# Nanobody mutations against the ascorbate-specific PTS system EIIA component

Bacterial target sequence: MLLQDILDNHLTSYHTSFSTWQEAIQGCGETLIQEGFIDERYVEAIIQCVTEYGPYIVLVKDVAMPHSTLGAEGVYKTGIGFMKVETPVVFDEHDREKDARLFFTLAAVNSDQHLENMMQLSELLMNEEIVRDLLEVQNDDDLRKVIEKYN

Starting nanobody, numbered sequentially: QVQLVESGGGLVQAGGSLRLSCAASGRTNSILLMGWFRQAPGKEREFVAAISSRDGTTYYADSVKGRFTISRDNAKNTVYLQMNSLKPEDTAVYYCAAGLMSSGPTAPEFYDYWGQGTQVTVSS

This is the structural model for those sequences.
């Protein structure tokens, strides 16, 4: 199960707020860097892409899937990180439908694995009940309860 | 995981009409964006039209506005491109594309799946 893998790989983090969306993207990469999945170049690439193209990473309101359109530079292992933020992160003050509180950061060493991660995550997050429950998660114990409920 | 199959291409005289279809199969519930691109020999692939699966918003290249209409049949997971008042400069291979994100509807790098293409030839 995707959420169990995130938990088992120690790729979860929880925050109250960030001052900017750039800092939020830096935050969502921290566990992936600590666990050897990516380095700072990948985080900078995501920020560069969002700066150039706007918040394309937002799947639906409240849910972002940070990833780079520039390939796999700075990616060493394939995995997904999870970050929960209590105060919505604002990407565009003129489009609050792009606000996000759930961040699933996608790292993949090649295009096939990236596409599989995108597909798995999109299928999970199209379940409105799961998203509703994830928005109330504040720690790993809460995340375990969500995993148990939908397993 | 998603397969896209185009149909409806062919030879038509200028001023005529064609309707292209794109049938999506496989893991289609996550598709948020369906689009059409075209490529003439020796040219770069260019955006034609797109439709959002969530709200039905449509997007058109300036060169086809008023002549082409994109639509979707949700029950069949099929997207259509109605092409009217065709011109010789519309001659190209037309590709269906699908995206798992709804952003960047005119940019090919935001589409994750591509069909093999269908030829449209408009003669004078």
């Amino acid at each position: 199960m995707l959420l169990q893998d995130i938990l088992d790989n120690h790729l979860t983090s929880y925050h109250t707020s960030f001052s900017t969306w750039q800092e939020a993207i830096q935050g969502c990469g921290e566990t992936l860097i600590q666990e050897g999945f990516i380095d700072e170049r990948y985080v900078e690439a995501i920020i560069q892409c969002v700066t150039e193209y706007g918040p394309y990473i937002v799947l639906v309101k409240d849910v972002a899937m940070p990833h780079s359109t520039l390939g796999a530079e700075g990616v060493y292992k394939t995995g997904i990180g999870f970050m929960k933020v209590e105060t919505p992160v604002v990407f565009d003050e003129h489009d609050r439908e792009k606000d996000a509180r759930l961040f699933f950061t996608l790292a993949a060493v090649n295009s096939d694995q990236h596409l599989e991660n995108m597909m798995q995550l999109s299928e999970l997050l199209m379940n409105e009940e799961i998203v509703r429950d994830l928005l109330e998660v504040q720690n790993d114990d809460d995340l375990r309860k969500v995993i148990e409920k939908y397993n | 995981q998603v397969q896209l199959v185009e149909s409806g291409g062919g030879l038509v005289q200028a001023g005529g009409s064609l309707r292209l279809s794109c049938a999506a199969s496989g893991r289609t519930n996550s598709i948020l964006l369906m689009g059409w691109f075209r490529q003439a020999p020796g040219k770069e692939r260019e955006f034609v039209a797109a439709i959002s699966s969530r709200d039905g918003t449509t997007y058109y290249a300036d060169s086809v506005k008023g002549r082409f209409t994109i639509s979707r049949d949700n029950a069949k997971n099929t997207v259509y491109l109605q092409m009217n008042s065709l011109k010789p400069e519309d001659t190209a291979v037309y590709y269906c594309a699908a995206g798992l994100m709804s952003s960047g509807p005119t940019a090919p790098e935001f589409y994750d799946y591509w069909g093999q293409g269908t030829q449209v030839t408009v003669s004078s």

All structures and binding outcomes were computed, and none was measured.

## Step 1: M to G at position 101

With M to G at position 101 in CDR3, the binder was predicted to bind about as before. Neither version had a reliable pose, so the comparison revealed little about this side chain. The starting design remained the parent sequence.

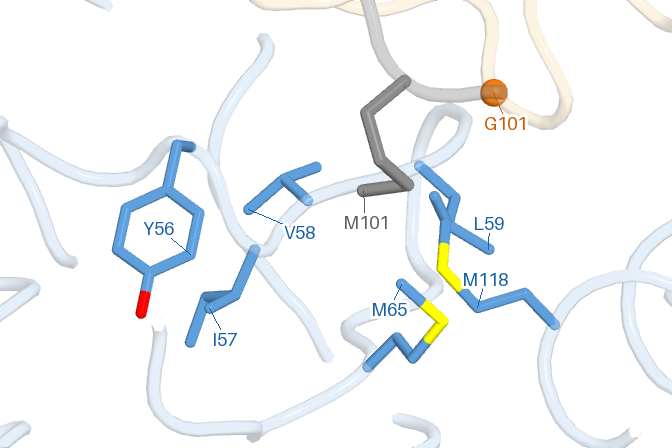
M to G at position 101 with target Y56 to L59, M65 and M118 (old side chain gray, new orange, target blue). In every panel, a dashed line is a polar contact in that particular model; a bond that most other predictions lack is treated as absent in the text.

## Step 2: S to P at position 30

S to P at position 30 in CDR1 was classed as strongly affinity-enhancing in the predictions. A defined pose emerged, with P30 against the target's helical M119, S122 and E123. Proline restricts the backbone and offers a nonpolar ring, so it may have both shaped the loop and covered the helix. The mutation was retained.

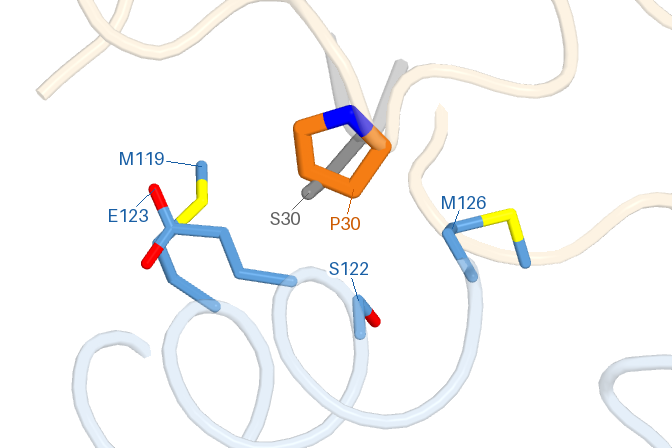
S to P at position 30 with target M119, S122, E123 and M126.

## Step 3: S to V at position 102

Introducing S to V at position 102 in CDR3 brought a steep decline in predicted binding and left the pose uncertain. S102 had made no consistent target contact, so lost contacts could not explain the result; the branched valine may have disturbed the loop.

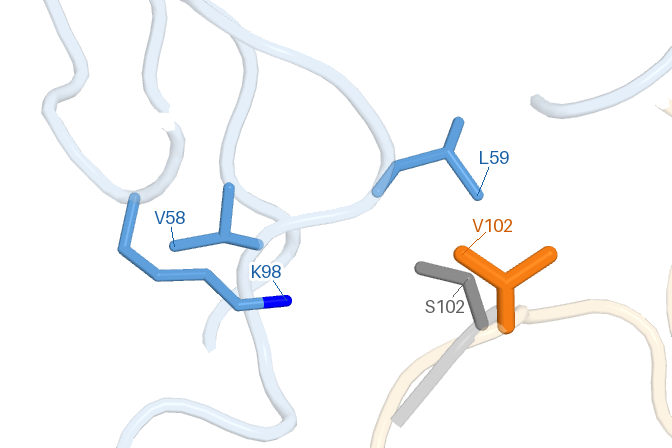
S to V at position 102 with target V58, L59 and K98.

## Step 4: M to W at position 101

M to W at position 101 was expected to lower affinity sharply. M101 had nestled against target I57, V58, L59 and M118, whereas the variant had no dependable pose. The rigid indole was probably too bulky for this hydrophobic patch.

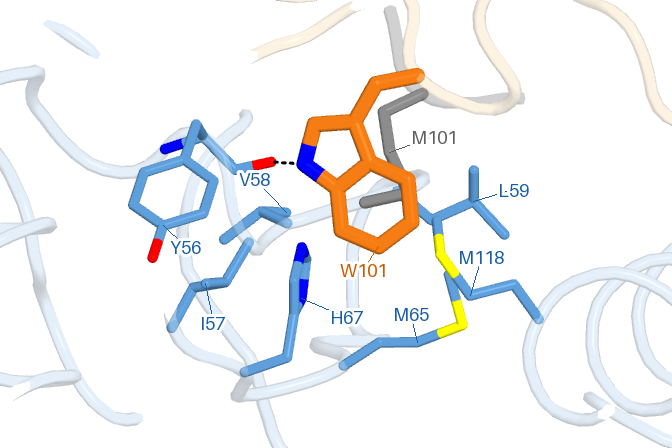
M to W at position 101 with target Y56 to L59, M65, H67 and M118.

## Step 5: N to A at position 29

N to A at position 29 in CDR1 gave a better predicted binder. N29 had lacked a stable contact, while A29 met target M126, plausibly because a methyl group suits methionine better than an amide does. Binder P30 also reached M126 as L32 left it, and M101 gained target M65. This variant became the parent sequence.

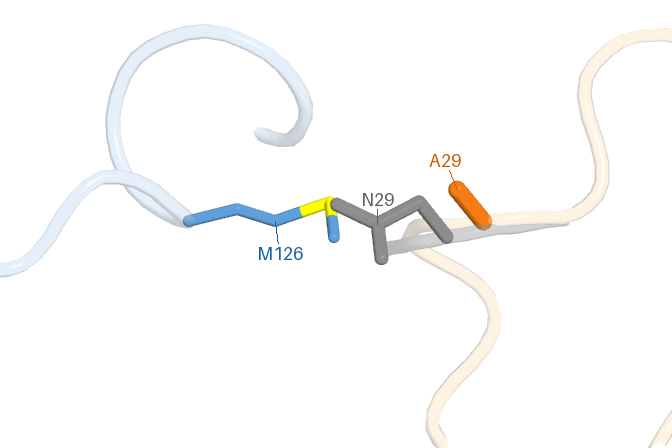
N to A at position 29 with target M126.

## Step 6: M to L at position 101

The computed effect of M to L at position 101 was highly unfavorable. Methionine had contacted target I57, L59, M65 and M118; leucine kept only M118 and shifted toward Y56 and H67. In this background, the shorter, branched chain apparently fitted the patch less well.

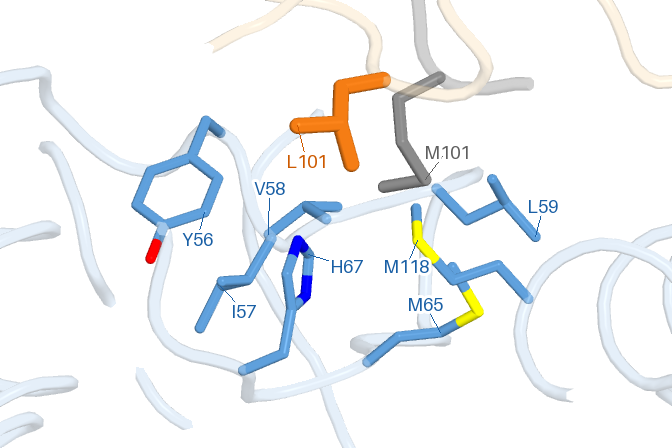
M to L at position 101 with target Y56 to L59, M65, H67 and M118.

## Step 7: D to H at position 112

With D to H at position 112 in CDR3, the binder was predicted to bind far more loosely. Histidine kept the aspartate's contact with target L115 and added M118, but binder A29 and P30 both lost M126. The local gain may have come at the expense of seating CDR1.

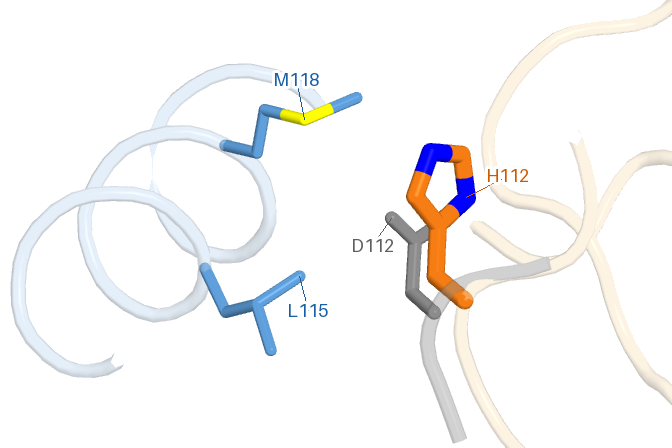
D to H at position 112 with target L115 and M118.

## Step 8: F to T at position 110

F to T at position 110 in CDR3 was computed to be severely affinity-reducing, with no reliable pose. F110 had rested against target Y53, Y56 and T69, and a small polar threonine presumably could not replace its ring beside the tyrosines.

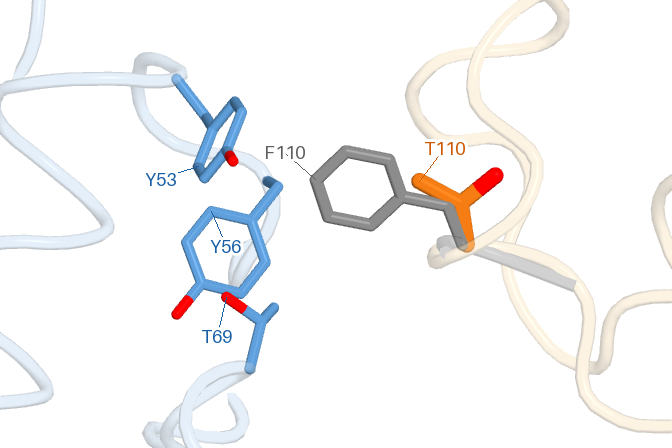
F to T at position 110, overlaid on the earlier pose, with target Y53, Y56 and T69.

## Step 9: L to I at position 32, L to I at 100, S to L at 102, S to P at 103

Introducing L to I at positions 32 and 100, S to L at 102 and S to P at 103 caused a large fall in predicted binding. Previously, L100 had contacted target M118 and M119, S103 had met Y56, and L32 and S102 had grazed L59. The pose became uncertain, perhaps through altered CDR3 geometry, but no mutation could be singled out.

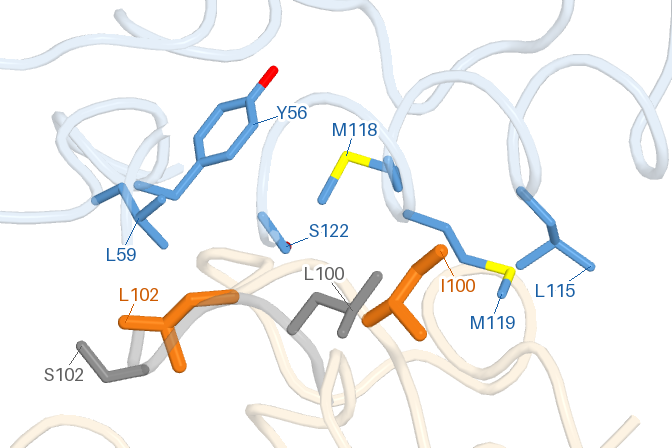
L to I at position 100 and S to L at 102 with target Y56, L59, L115, M118, M119 and S122.

## Step 10: F to Y at position 110

F to Y at position 110 was expected to weaken affinity greatly. Although the ring survived, the pose did not hold. The site formed by target Y53, Y56 and T69 may have lacked room or a partner for the hydroxyl; with the threonine result, this suggested a preference for a nonpolar ring.

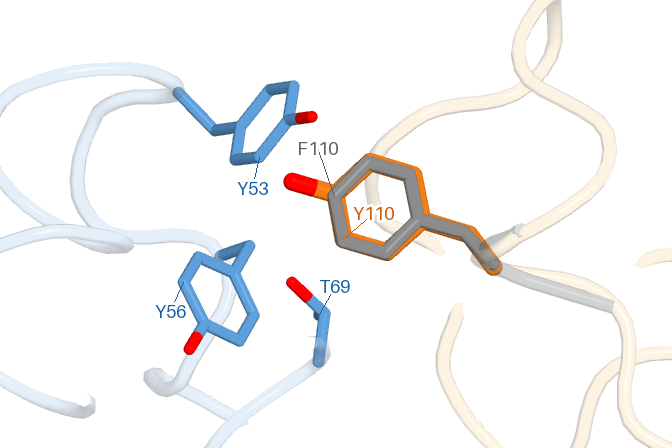
F to Y at position 110, overlaid on the earlier pose, with target Y53, Y56 and T69.

## Step 11: R to G at position 27, L to F at 32, M to F at 101

R to G at position 27, L to F at 32 and M to F at 101 yielded a much worse predicted binder without a settled pose. Glycine removed R27's salt bridges to target E116 and E123 and its contact with M119, while phenylalanines replaced two aliphatic residues near target L59. Either lost charge pairing or crowding could have contributed.

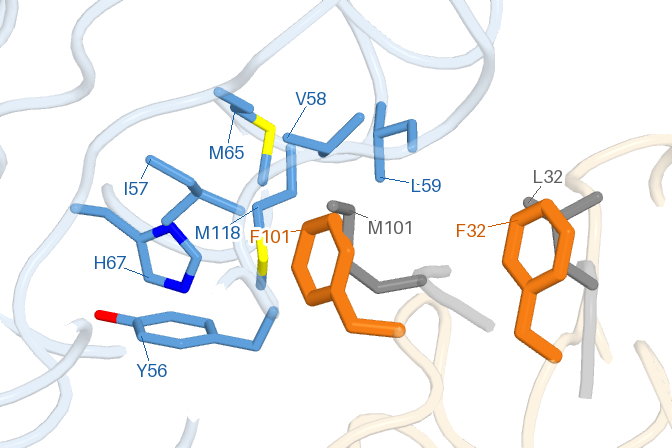
M to F at position 101 and L to F at 32 with target Y56 to L59, M65, H67 and M118.

## Step 12: L to Y at position 32, L to Y at 100, M to S at 101, Y to W at 113

The modelled effect of L to Y at positions 32 and 100, M to S at 101 and Y to W at 113 was very unfavorable, and no clear pose remained. L100 and Y113 had together covered target L115, M118 and M119. Enlarging both while shrinking M101 plausibly spoiled the hydrophobic fit, though the effects were not separable.

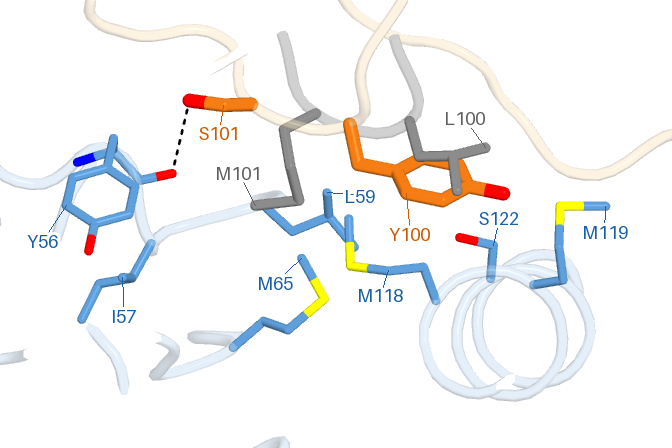
L to Y at position 100 and M to S at 101 with target Y56, I57, L59, M65, M118, M119 and S122.

## Step 13: I to L at position 31, L to N at 32, E to Q at 109

With I to L at position 31, L to N at 32 and E to Q at 109, the binder was predicted to bind more tightly. Position 31 still had no steady contact, and 32 still only brushed target L59. In CDR3, Q109 formed a hydrogen bond to target Y53, which E109 had scarcely reached. A neutral amide may suit that site, although its contribution was not isolated. All three were carried forward.

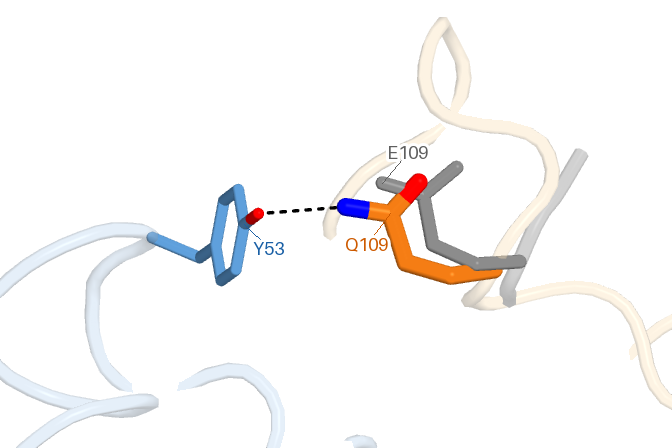
E to Q at position 109 with target Y53.

## Step 14: A to N at position 29, P to S at 30, M to P at 101

A to N at position 29, P to S at 30 and M to P at 101 were jointly predicted to be strongly affinity-reducing, leaving no trustworthy pose. The reversions removed side chains that had lain along target M119, S122, E123 and M126, and proline replaced a methionine spanning I57 to L59, M65 and M118. Both loops may have suffered.

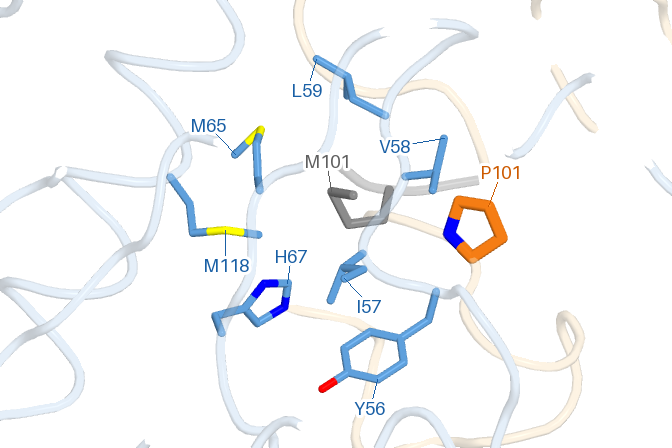
M to P at position 101, overlaid on the earlier pose, with target Y56 to L59, M65, H67 and M118.

## Step 15: M to L at position 101

Introducing M to L at position 101 into the newer parent sequence produced a decline in predicted binding, milder than in step 6. Leucine retained target L59 and M118 but lost I57, V58 and M65, again suggesting less complete coverage than methionine gave.

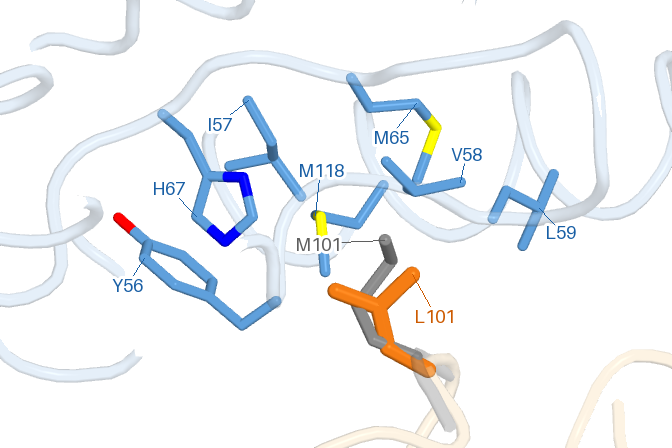
M to L at position 101 with target Y56 to L59, M65, H67 and M118.

## Step 16: S to L at position 53, G to S at 99, M to L at 101, D to H at 112

S to L at position 53 in CDR2, G to S at 99, M to L at 101 and D to H at 112 were together expected to raise affinity, and all were retained. Binder positions 53 and 99 made no consistent contact before or after. L101 only grazed target Y56, M65 and H67, while H112 added M118 to its L115 contact. The contacts did not explain why two mutations unfavorable alone were tolerated here; the accompanying changes may have reshaped the loops.

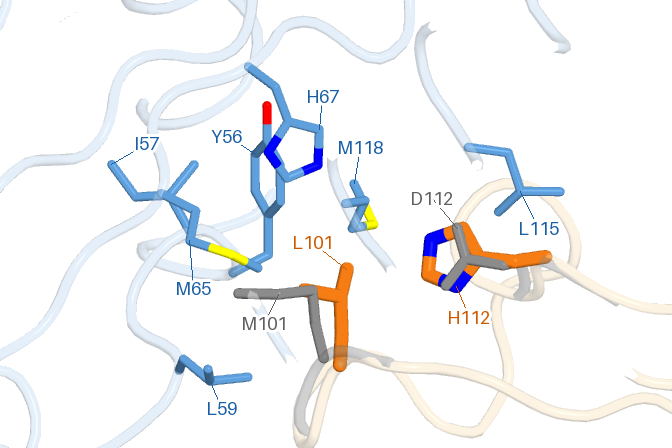
M to L at position 101 and D to H at 112 with target Y56, I57, L59, M65, H67, L115 and M118.

## What the predictions favored

Step 16 gave the best design, with a confident modelled interface and far better predicted binding than the start: QVQLVESGGGLVQAGGSLRLSCAASGRTAPLNLMGWFRQAPGKEREFVAAISLRDGTTYYADSVKGRFTISRDNAKNTVYLQMNSLKPEDTAVYYCAASLLSSGPTAPQFYHYWGQGTQVTVSS

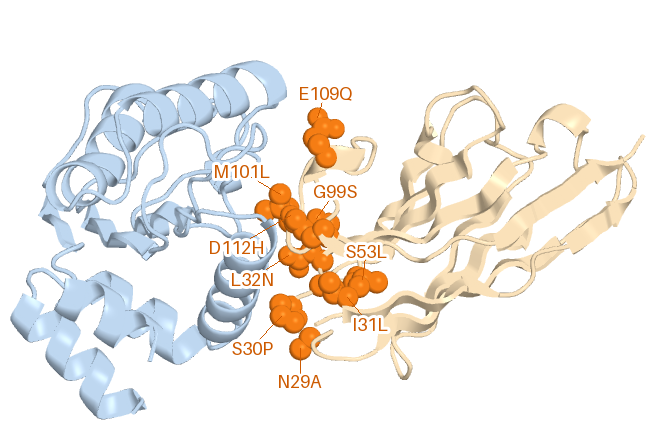
The final complex, with the target pale blue, the binder pale orange and side chains differing from the start as orange spheres.

Along the target helix from L115 to M126, the predictions favored compact nonpolar residues in CDR1, above all P30, supported by A29. Binder R27 paired with the helix's acidic E116 and E123, while L100, H112 and Y113 covered L115, M118 and M119. Around target Y53 and Y56, the preferred arrangement was a phenylalanine at binder position 110 beside a hydrogen-bonding Q109, with S103 contacting Y56 and hydrogen bonding to target K98. Of these, only positions 29, 30, 110 and 112 were tested individually.

The predictions argued against threonine or tyrosine at 110, valine at 102 and tryptophan at 101. Methionine covered the target's I57 to L59 patch most fully, and leucine at 101 and histidine at 112 were favored only within the final combination.